# Substitutions in a minibinder against a pyridoxamine 5'-phosphate oxidase domain protein

The target was the pyridoxamine 5'-phosphate oxidase N-terminal domain-containing protein from Actinomycetes.

Target sequence: MTAQQTARRIIEAGNYLTLATANRDGQPWASPVYYTPDGGIDLFWVSRPGSRHSRNIAERAEVGIVIYDSRVPLGDAEAVYLTARAEQVGEADLERYAGVFRRHRPELASFTPERLRTPHPLRLYRAHVLEASVLLNDDGPDIRVPVRVPV

Starting binder: SDATALFTPAEKAEYNKLYDRLISLLKAWEATGGTGKKGDALAKKIKVAAEKLGDHMEKTPFIF

Co-folded model of the target and the binder:
């Protein structure tokens, strides 16, 4: 399996990603979100706009992302590393992107645009991937291998 | 990871109950081919189950 194929598999199989965000002063914050991937280029989740990661994103759109399985045995670790720009999805795109968010996850079926607007507390977020790399589970050097975007 | 880490045991049990109900209804609906009187009745139940699960997730502030 190639580095490209491994990166895509990790992204598509994952349930949670870890966001790395920062405020305008550069104070870092790490937080998990439950996501839907799309096209190897976009990642969607819902959050409260008042959450720390959402407030950070509103100040600085540049985010880091890691996707990995923390329960694998020592020596079996694989991870995808992404740089991305994150934003709250605006009204013009909400119908389309809420549809993407729900597409393959029956538990998300009720997250229509109505549930993602006032008076409801949750909003839809999008990360647009800029760069991707993968840490492979092999005997090679402990380096991240760059992969093509879209992954 | 954070959803399971932040759920109380009661919140997790409720999530699992609502999820399992939704999945069971979807499987039954697929078995009808998604059509007919039985399929339509199941589709209505699926909508209700999905809304209940969404309400639970929305009320659990540590997930999102």
């Amino acid at each position: 399996m190639t580095a490209q194929q491994t990166a895509r598999r990790i992204i598509e199989a994952g349930n949670y990603l870890t966001l790395a965000t920062a405020n305008r002063d550069g104070q870092p914050w790490a937080s998990p979100v439950y996501y839907t991937p799309d096209g190897g280029i976009d990642l969607f989740w819902v959050s409260r706009p008042g959450s720390r990661h959402s407030r950070n994103i509103a100040e600085r759109a540049e985010v880091g992302i890691v996707i990995y399985d923390s329960r694998v045995p020592l020596g079996d670790a694989e991870a995808v590393y992404l740089t991305a720009r994150a934003e709250q999805v605006g009204e013009a795109d909400l119908e389309r992107y809420a549809g993407v968010f729900r597409r393959h996850r029956p538990e998300l079926a009720s997250f229509t645009p109505e549930r993602l607007r006032t008076p409801h507390p949750l909003r839809l977020y999008r990360a647009h991937v800029l760069e991707a790399s993968v840490l492979l589970n092999d005997d090679g050097p402990d380096i991240r291998v760059p992969v093509r975007v879209p992954v | 990871s954070d959803a399971t880490a932040l759920f109380t045991p009661a919140e997790k049990a409720e999530y699992n109950k609502l999820y399992d109900r939704l999945i069971s209804l979807l499987k039954a609906w697929e078995a009808t081919g998604g059509t007919g009187k039985k399929g339509d009745a199941l589709a209505k139940k699926i909508k209700v189950a999905a809304e209940k699960l969404g309400d639970h997730m929305e009320k659990t502030p540590f997930i999102f």

All structures and binding effects described here were predicted by computation, not measured in a laboratory.

## Step 1: L6F and P61V

With L6F and P61V in the starting binder, computed binding went up sharply. Loop residue L6 had lacked a stable partner, whereas F6 lay against target Y16 and P32. In helix 2, P61 had only grazed target R48, while V61 met target Y16 and Y34.

Binder M57 moved from target F111 to Y34, binder Y15 reached target E107, and binder F62 gained a backbone hydrogen bond to target R48, although binder E51 lost its bonds to target R115. Nonpolar cover for the target's tyrosines plausibly explained the gain, but neither substitution was tested alone. Both entered the parent, the running best on which each step was built.

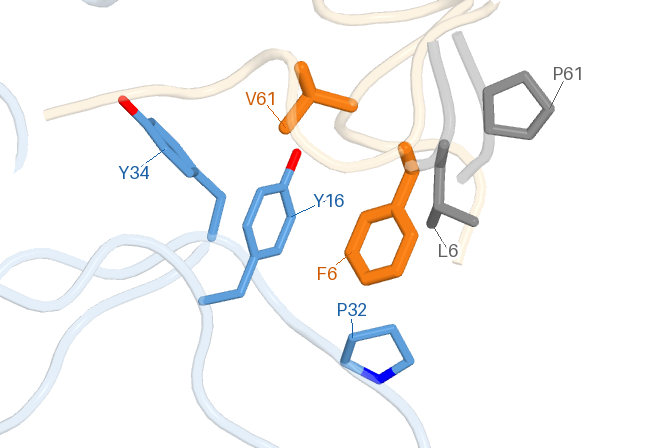
L6F and P61V near target Y16, P32 and Y34, with the old binder overlaid on the new pose (old side chains gray, new ones orange, target residues blue). Each close-up shows one of several predicted models, with close polar atoms joined by dashes; only those that persist from model to model count as bonds in the text.

## Step 2: L53A

L53A was strongly disfavored by the calculation. In helix 2, L53 had rested against target E107, and with alanine the binder could not be placed reliably. A methyl group was probably too short to replace leucine's packing, either on the target or within the binder. The parent kept L53.

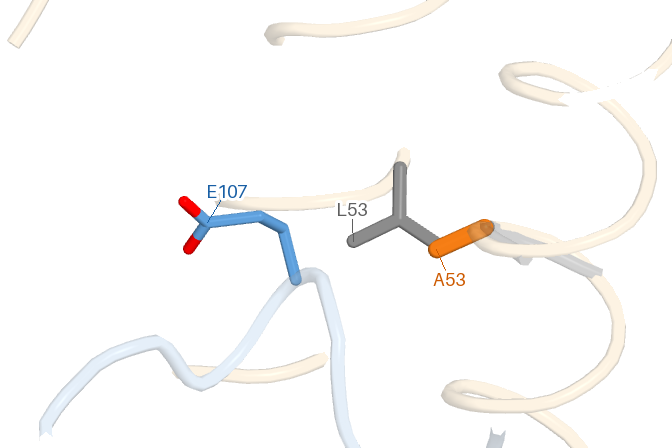
L53A beside target E107, with the variant overlaid on the parent's pose.

## Step 3: L22P and A50K

The pair L22P and A50K ranked far worse and was dropped. In helix 1, both position 22 and its neighbor I23 lost their hold on target P106. In helix 2, K50 leaned on target A109, replacing a backbone hydrogen bond to target S110. Proline lacks the amide hydrogen a helix relies on and may have distorted helix 1, though the lysine could also have contributed.

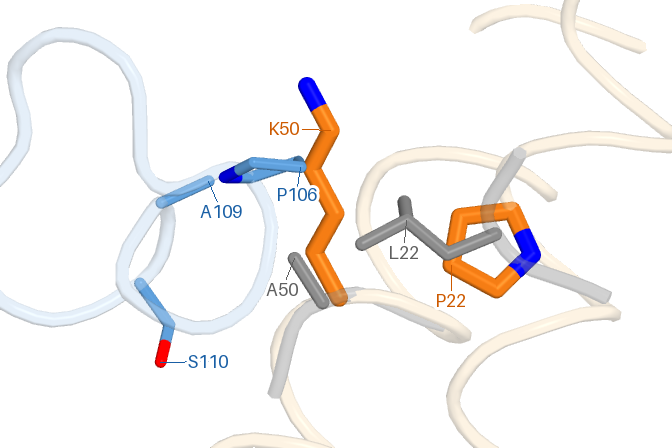
A50K and L22P with target P106, A109 and S110.

## Step 4: I46V

I46V left computed binding essentially unchanged. Neither side chain at this helix 2 position made lasting contact with the target, which may explain why losing a carbon mattered little. A hydrogen bond appeared between binder S1 and target E107, but the parent was retained.

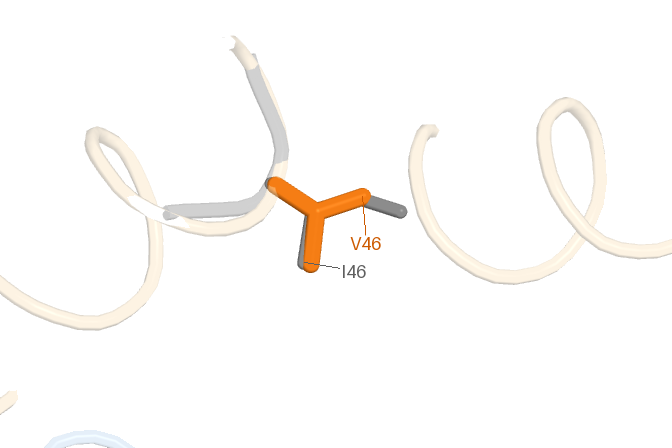
I46V, with no target residue near enough to be drawn.

## Step 5: D2E, G54D and E58D

Together, D2E, G54D and E58D came out far behind in the prediction and were discarded. Binder E58 had formed salt bridges with target R48 and R115 while lying against P121 and L122. Binder G54 had skimmed target S110, F111 and R115, and binder D2 had made only glancing contacts. The variant had no dependable pose. Aspartate may have been too short at 58 or too bulky at 54.

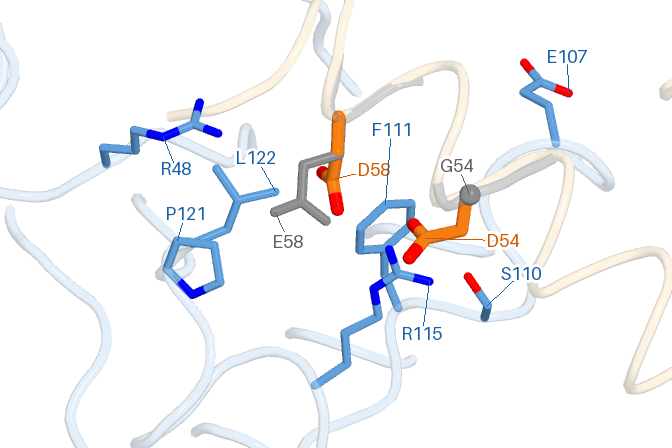
E58D and G54D overlaid on the parent's pose, near target R48, F111, R115 and L122.

## Step 6: F6W, M57I and E58Y

Computed binding went down steeply with F6W, M57I and E58Y, so the parent stood. Binder F6 had covered target Y16 and P32, M57 had spanned target Y34, E107 and L108, and E58 had paired with the target's arginines. No convincing complex emerged for the variant. The lost charge, the larger ring and the replacement of flexible methionine by branched isoleucine were all possible causes.

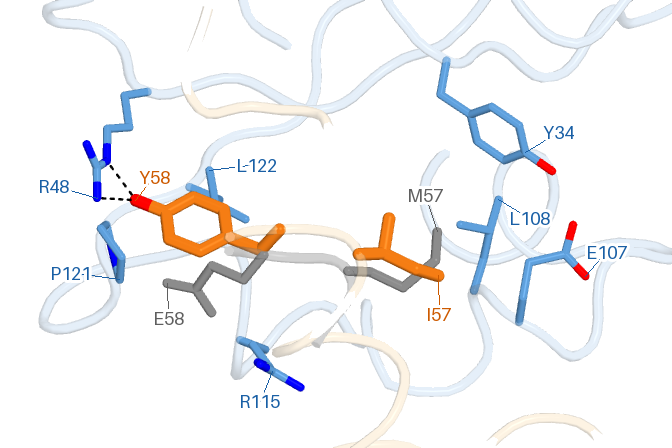
E58Y and M57I among target Y34, R48, E107, L108 and R115.

## Step 7: I63K

I63K ranked level with the parent and was not kept. Like isoleucine, lysine in this loop only brushed target R48, and binder Y15 lost contact with target E107. So light a touch apparently made little demand on side-chain chemistry.

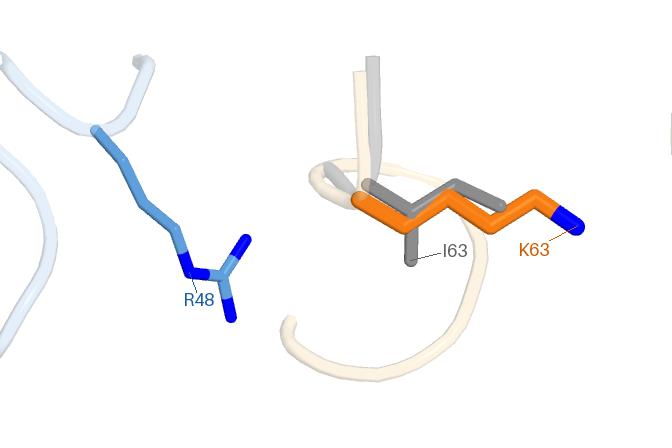
I63K next to target R48.

## Step 8: A13E, I63K and F64H

The calculation favored A13E, I63K and F64H, and all three joined the parent. Binder K63 now made a backbone hydrogen bond to target R48. Binder F64 had rested on target P32, whereas H64 sat loosely by target S47, R48, S51 and H53. Binder M57 regained target F111, and position 13 in helix 1 stayed off the interface.

Because I63K alone had been neutral, the gain presumably needed at least one of the other substitutions. A more polar tail may have settled more readily beside this polar part of the target.

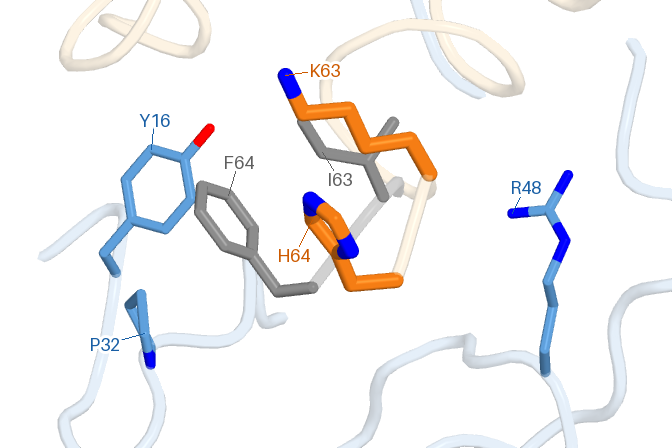
F64H and I63K with target Y16, P32 and R48.

## Step 9: E58D and V61S

E58D with V61S was computed to be highly unfavorable and was not carried forward. Binder E58 had bridged to target R115 and lain against P121 and L122, while binder V61 had covered target Y16 and Y34. The variant's placement was uncertain. Aspartate keeps the charge but shortens the reach, and serine gives up nonpolar surface, so either could have been responsible.

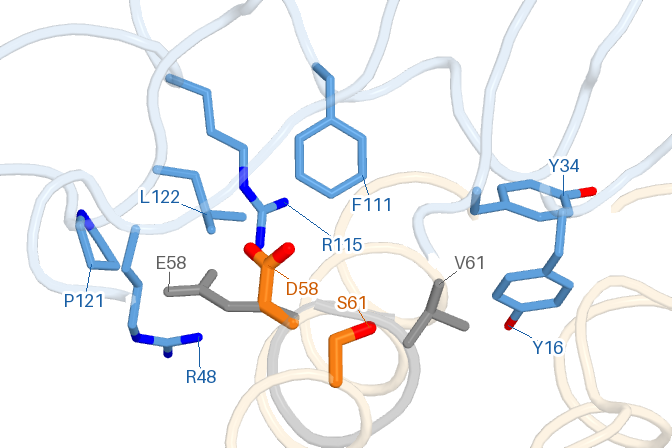
E58D and V61S overlaid on the parent's pose, near target Y16, Y34, R115 and L122.

## Step 10: F6W, L53Y and G54E

The variant carrying F6W, L53Y and G54E ranked much worse and was set aside. The binder adopted a different pose. Position 6 went from target Y16 and P32 to L130, and position 53 from target E107 to P146. Position 54 traded a backbone hydrogen bond with target R115 for a salt bridge with target R144. Each substitution added bulk, suggesting that the original site could not accommodate them together.

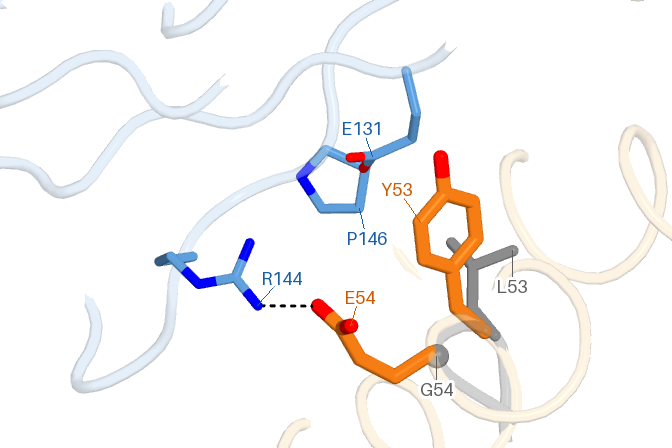
G54E and L53Y near target E131, R144 and P146, with the old binder overlaid on the new pose.

## Step 11: Y15H, Y19N and G54F

Y15H, Y19N and G54F were heavily disfavored by the calculation, leaving the parent in place. Both helix 1 tyrosines had leaned on target E107, and binder G54 had made a backbone hydrogen bond to target R115. No reliable pose was found. Phenylalanine may have blocked the close approach that glycine allowed, although losing the tyrosines could also have mattered.

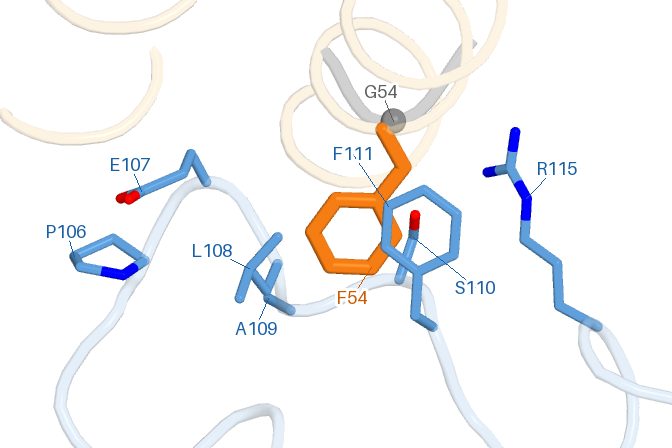
G54F overlaid on the parent's pose, beside target residues P106 to F111 and R115.

## Step 12: R21K, V48A and H64Q

R21K, V48A and H64Q came out about even in the prediction, and none was adopted. Binder positions 21 and 48 had no persistent target contact before or after. Binder Q64 grazed target S47, S51 and H53 much as histidine had, suggesting that either polar residue suited this edge.

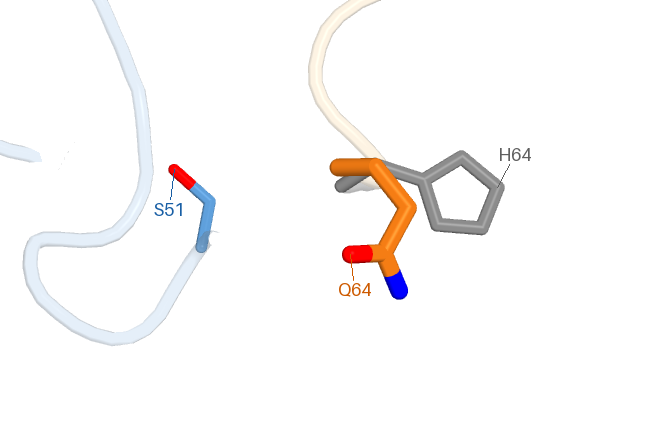
H64Q beside target S51.

## Step 13: Y15R and D55W

With Y15R and D55W, computed binding fell a long way, and the parent was kept. Binder Y15 had touched target E107, and binder D55 had formed a salt bridge with target R115. Although arginine could in principle pair with target E107, the variant found no trustworthy pose. Replacing the salt-bridging acid with a bulky neutral ring was a plausible cause, but was not tested separately.

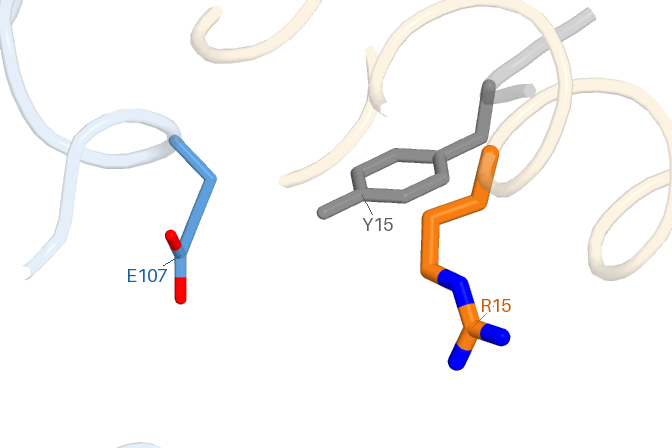
Y15R with target E107.

## Step 14: F7L

F7L came out ahead in the prediction and became part of the parent. Neither residue at this loop position held a stable target contact. Elsewhere, binder M57 exchanged target F111 for L108, and binder E58 gained a backbone hydrogen bond to target R48. Binder Y15 left target E107, and binder V61 left target Y16. The effect was presumably indirect, and these contacts did not clearly explain it.

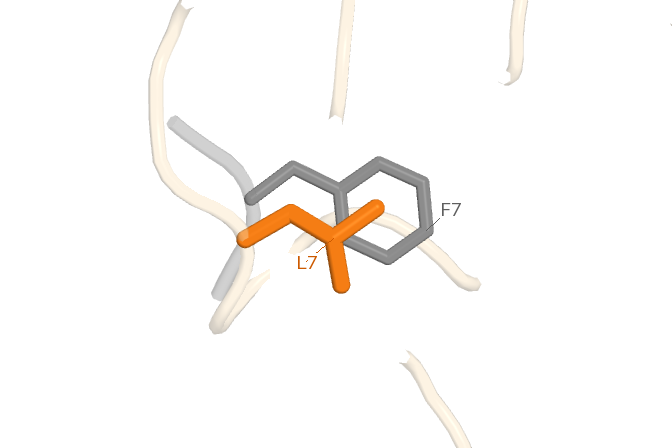
F7L, with no target residue within drawing distance.

## Step 15: Y19H and K63R

Y19H and K63R were computed to be roughly neutral and were not retained. Binder H19 only skimmed target E107, where tyrosine had packed, so that packing seemed dispensable here. Binder R63 preserved the backbone hydrogen bond to target R48, as expected of a main-chain interaction.

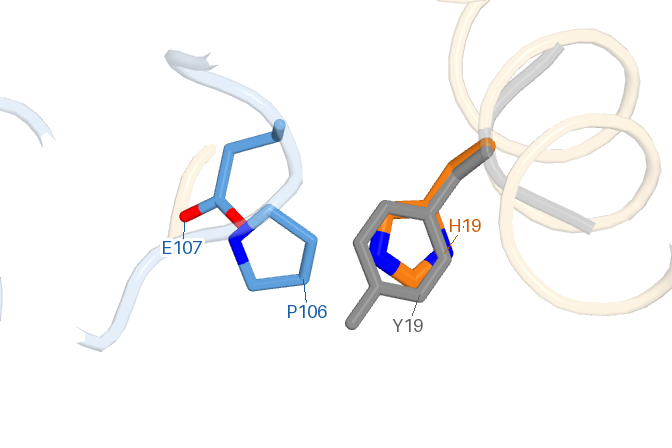
Y19H near target P106 and E107.

## Step 16: E13A and V61I

The ranking hardly moved with E13A and V61I, and the parent stayed. Binder position 13 remained away from the target, and I61 sat against target Y34 as valine had. Position 61 apparently accepted either branched nonpolar side chain, and the glutamate at 13 seemed unnecessary.

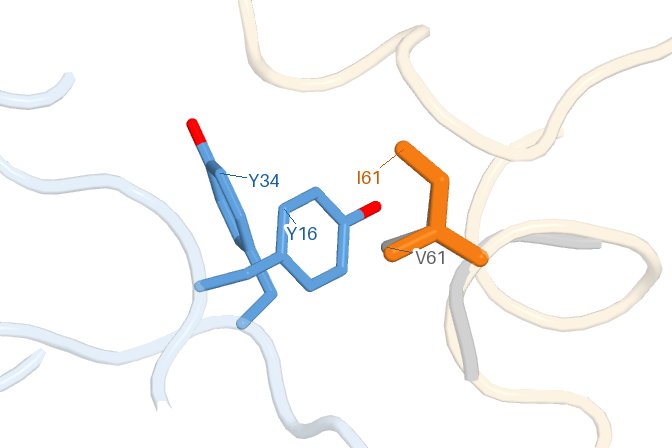
V61I with target Y16 and Y34.

## Step 17: A3M, A5S and M57Q

A3M, A5S and M57Q fell far behind in the prediction and were rejected. Binder positions 3 and 5 kept their contacts around target Y16, and M3 added target L108. Binder M57 had lain across target Y34, E107 and L108, whereas Q57 hydrogen-bonded to the backbone of target E107 and touched F111.

Binder V61 also lost target Y34, and binder F62 lost target L108 and its backbone bond to target R48. A polar amide in this largely nonpolar patch may have unsettled helix 2, though M57Q was not isolated.

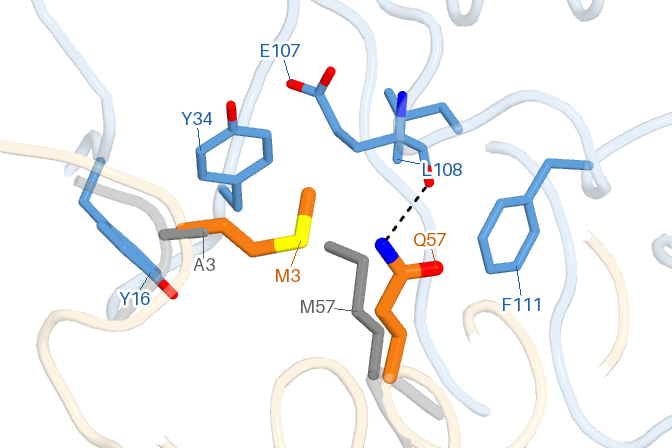
A3M and M57Q among target Y16, Y34, E107, L108 and F111.

## The design with L6F, F7L, A13E, P61V, I63K and F64H

The best design was the parent from step 14, which ranked far better than the start and had a confidently predicted interface.

Final binder: SDATAFLTPAEKEEYNKLYDRLISLLKAWEATGGTGKKGDALAKKIKVAAEKLGDHMEKTVFKH

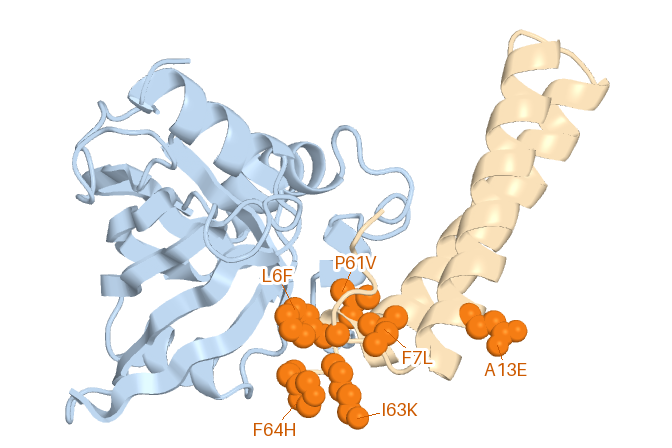
The whole final complex, with the target pale blue, the binder pale orange and side chains that differ from the start as orange spheres.

The predictions favored nonpolar cover for target Y16, P32, Y34 and L108: phenylalanine at binder position 6, methionine at 57, and valine or isoleucine at 61. Binder F62 extended this cover to target V46, F111 and L122. Binder L22 and I23 rested on target P106, and binder L53, where alanine was computed to be very costly, met target E107.

The favored designs also offered D55 and E58 as acidic partners for target R115, kept glycine at 54, and held target R48 through backbone hydrogen bonds from positions 58, 62 and 63. Binder positions 13, 21, 46, 48, 63 and 64 tolerated changes.

Judging from combined substitutions, the predictions argued against proline at 22, tryptophan at 6, larger residues at 54, polar residues at 57 or 61, and removing the acid at 55 or shortening or removing it at 58.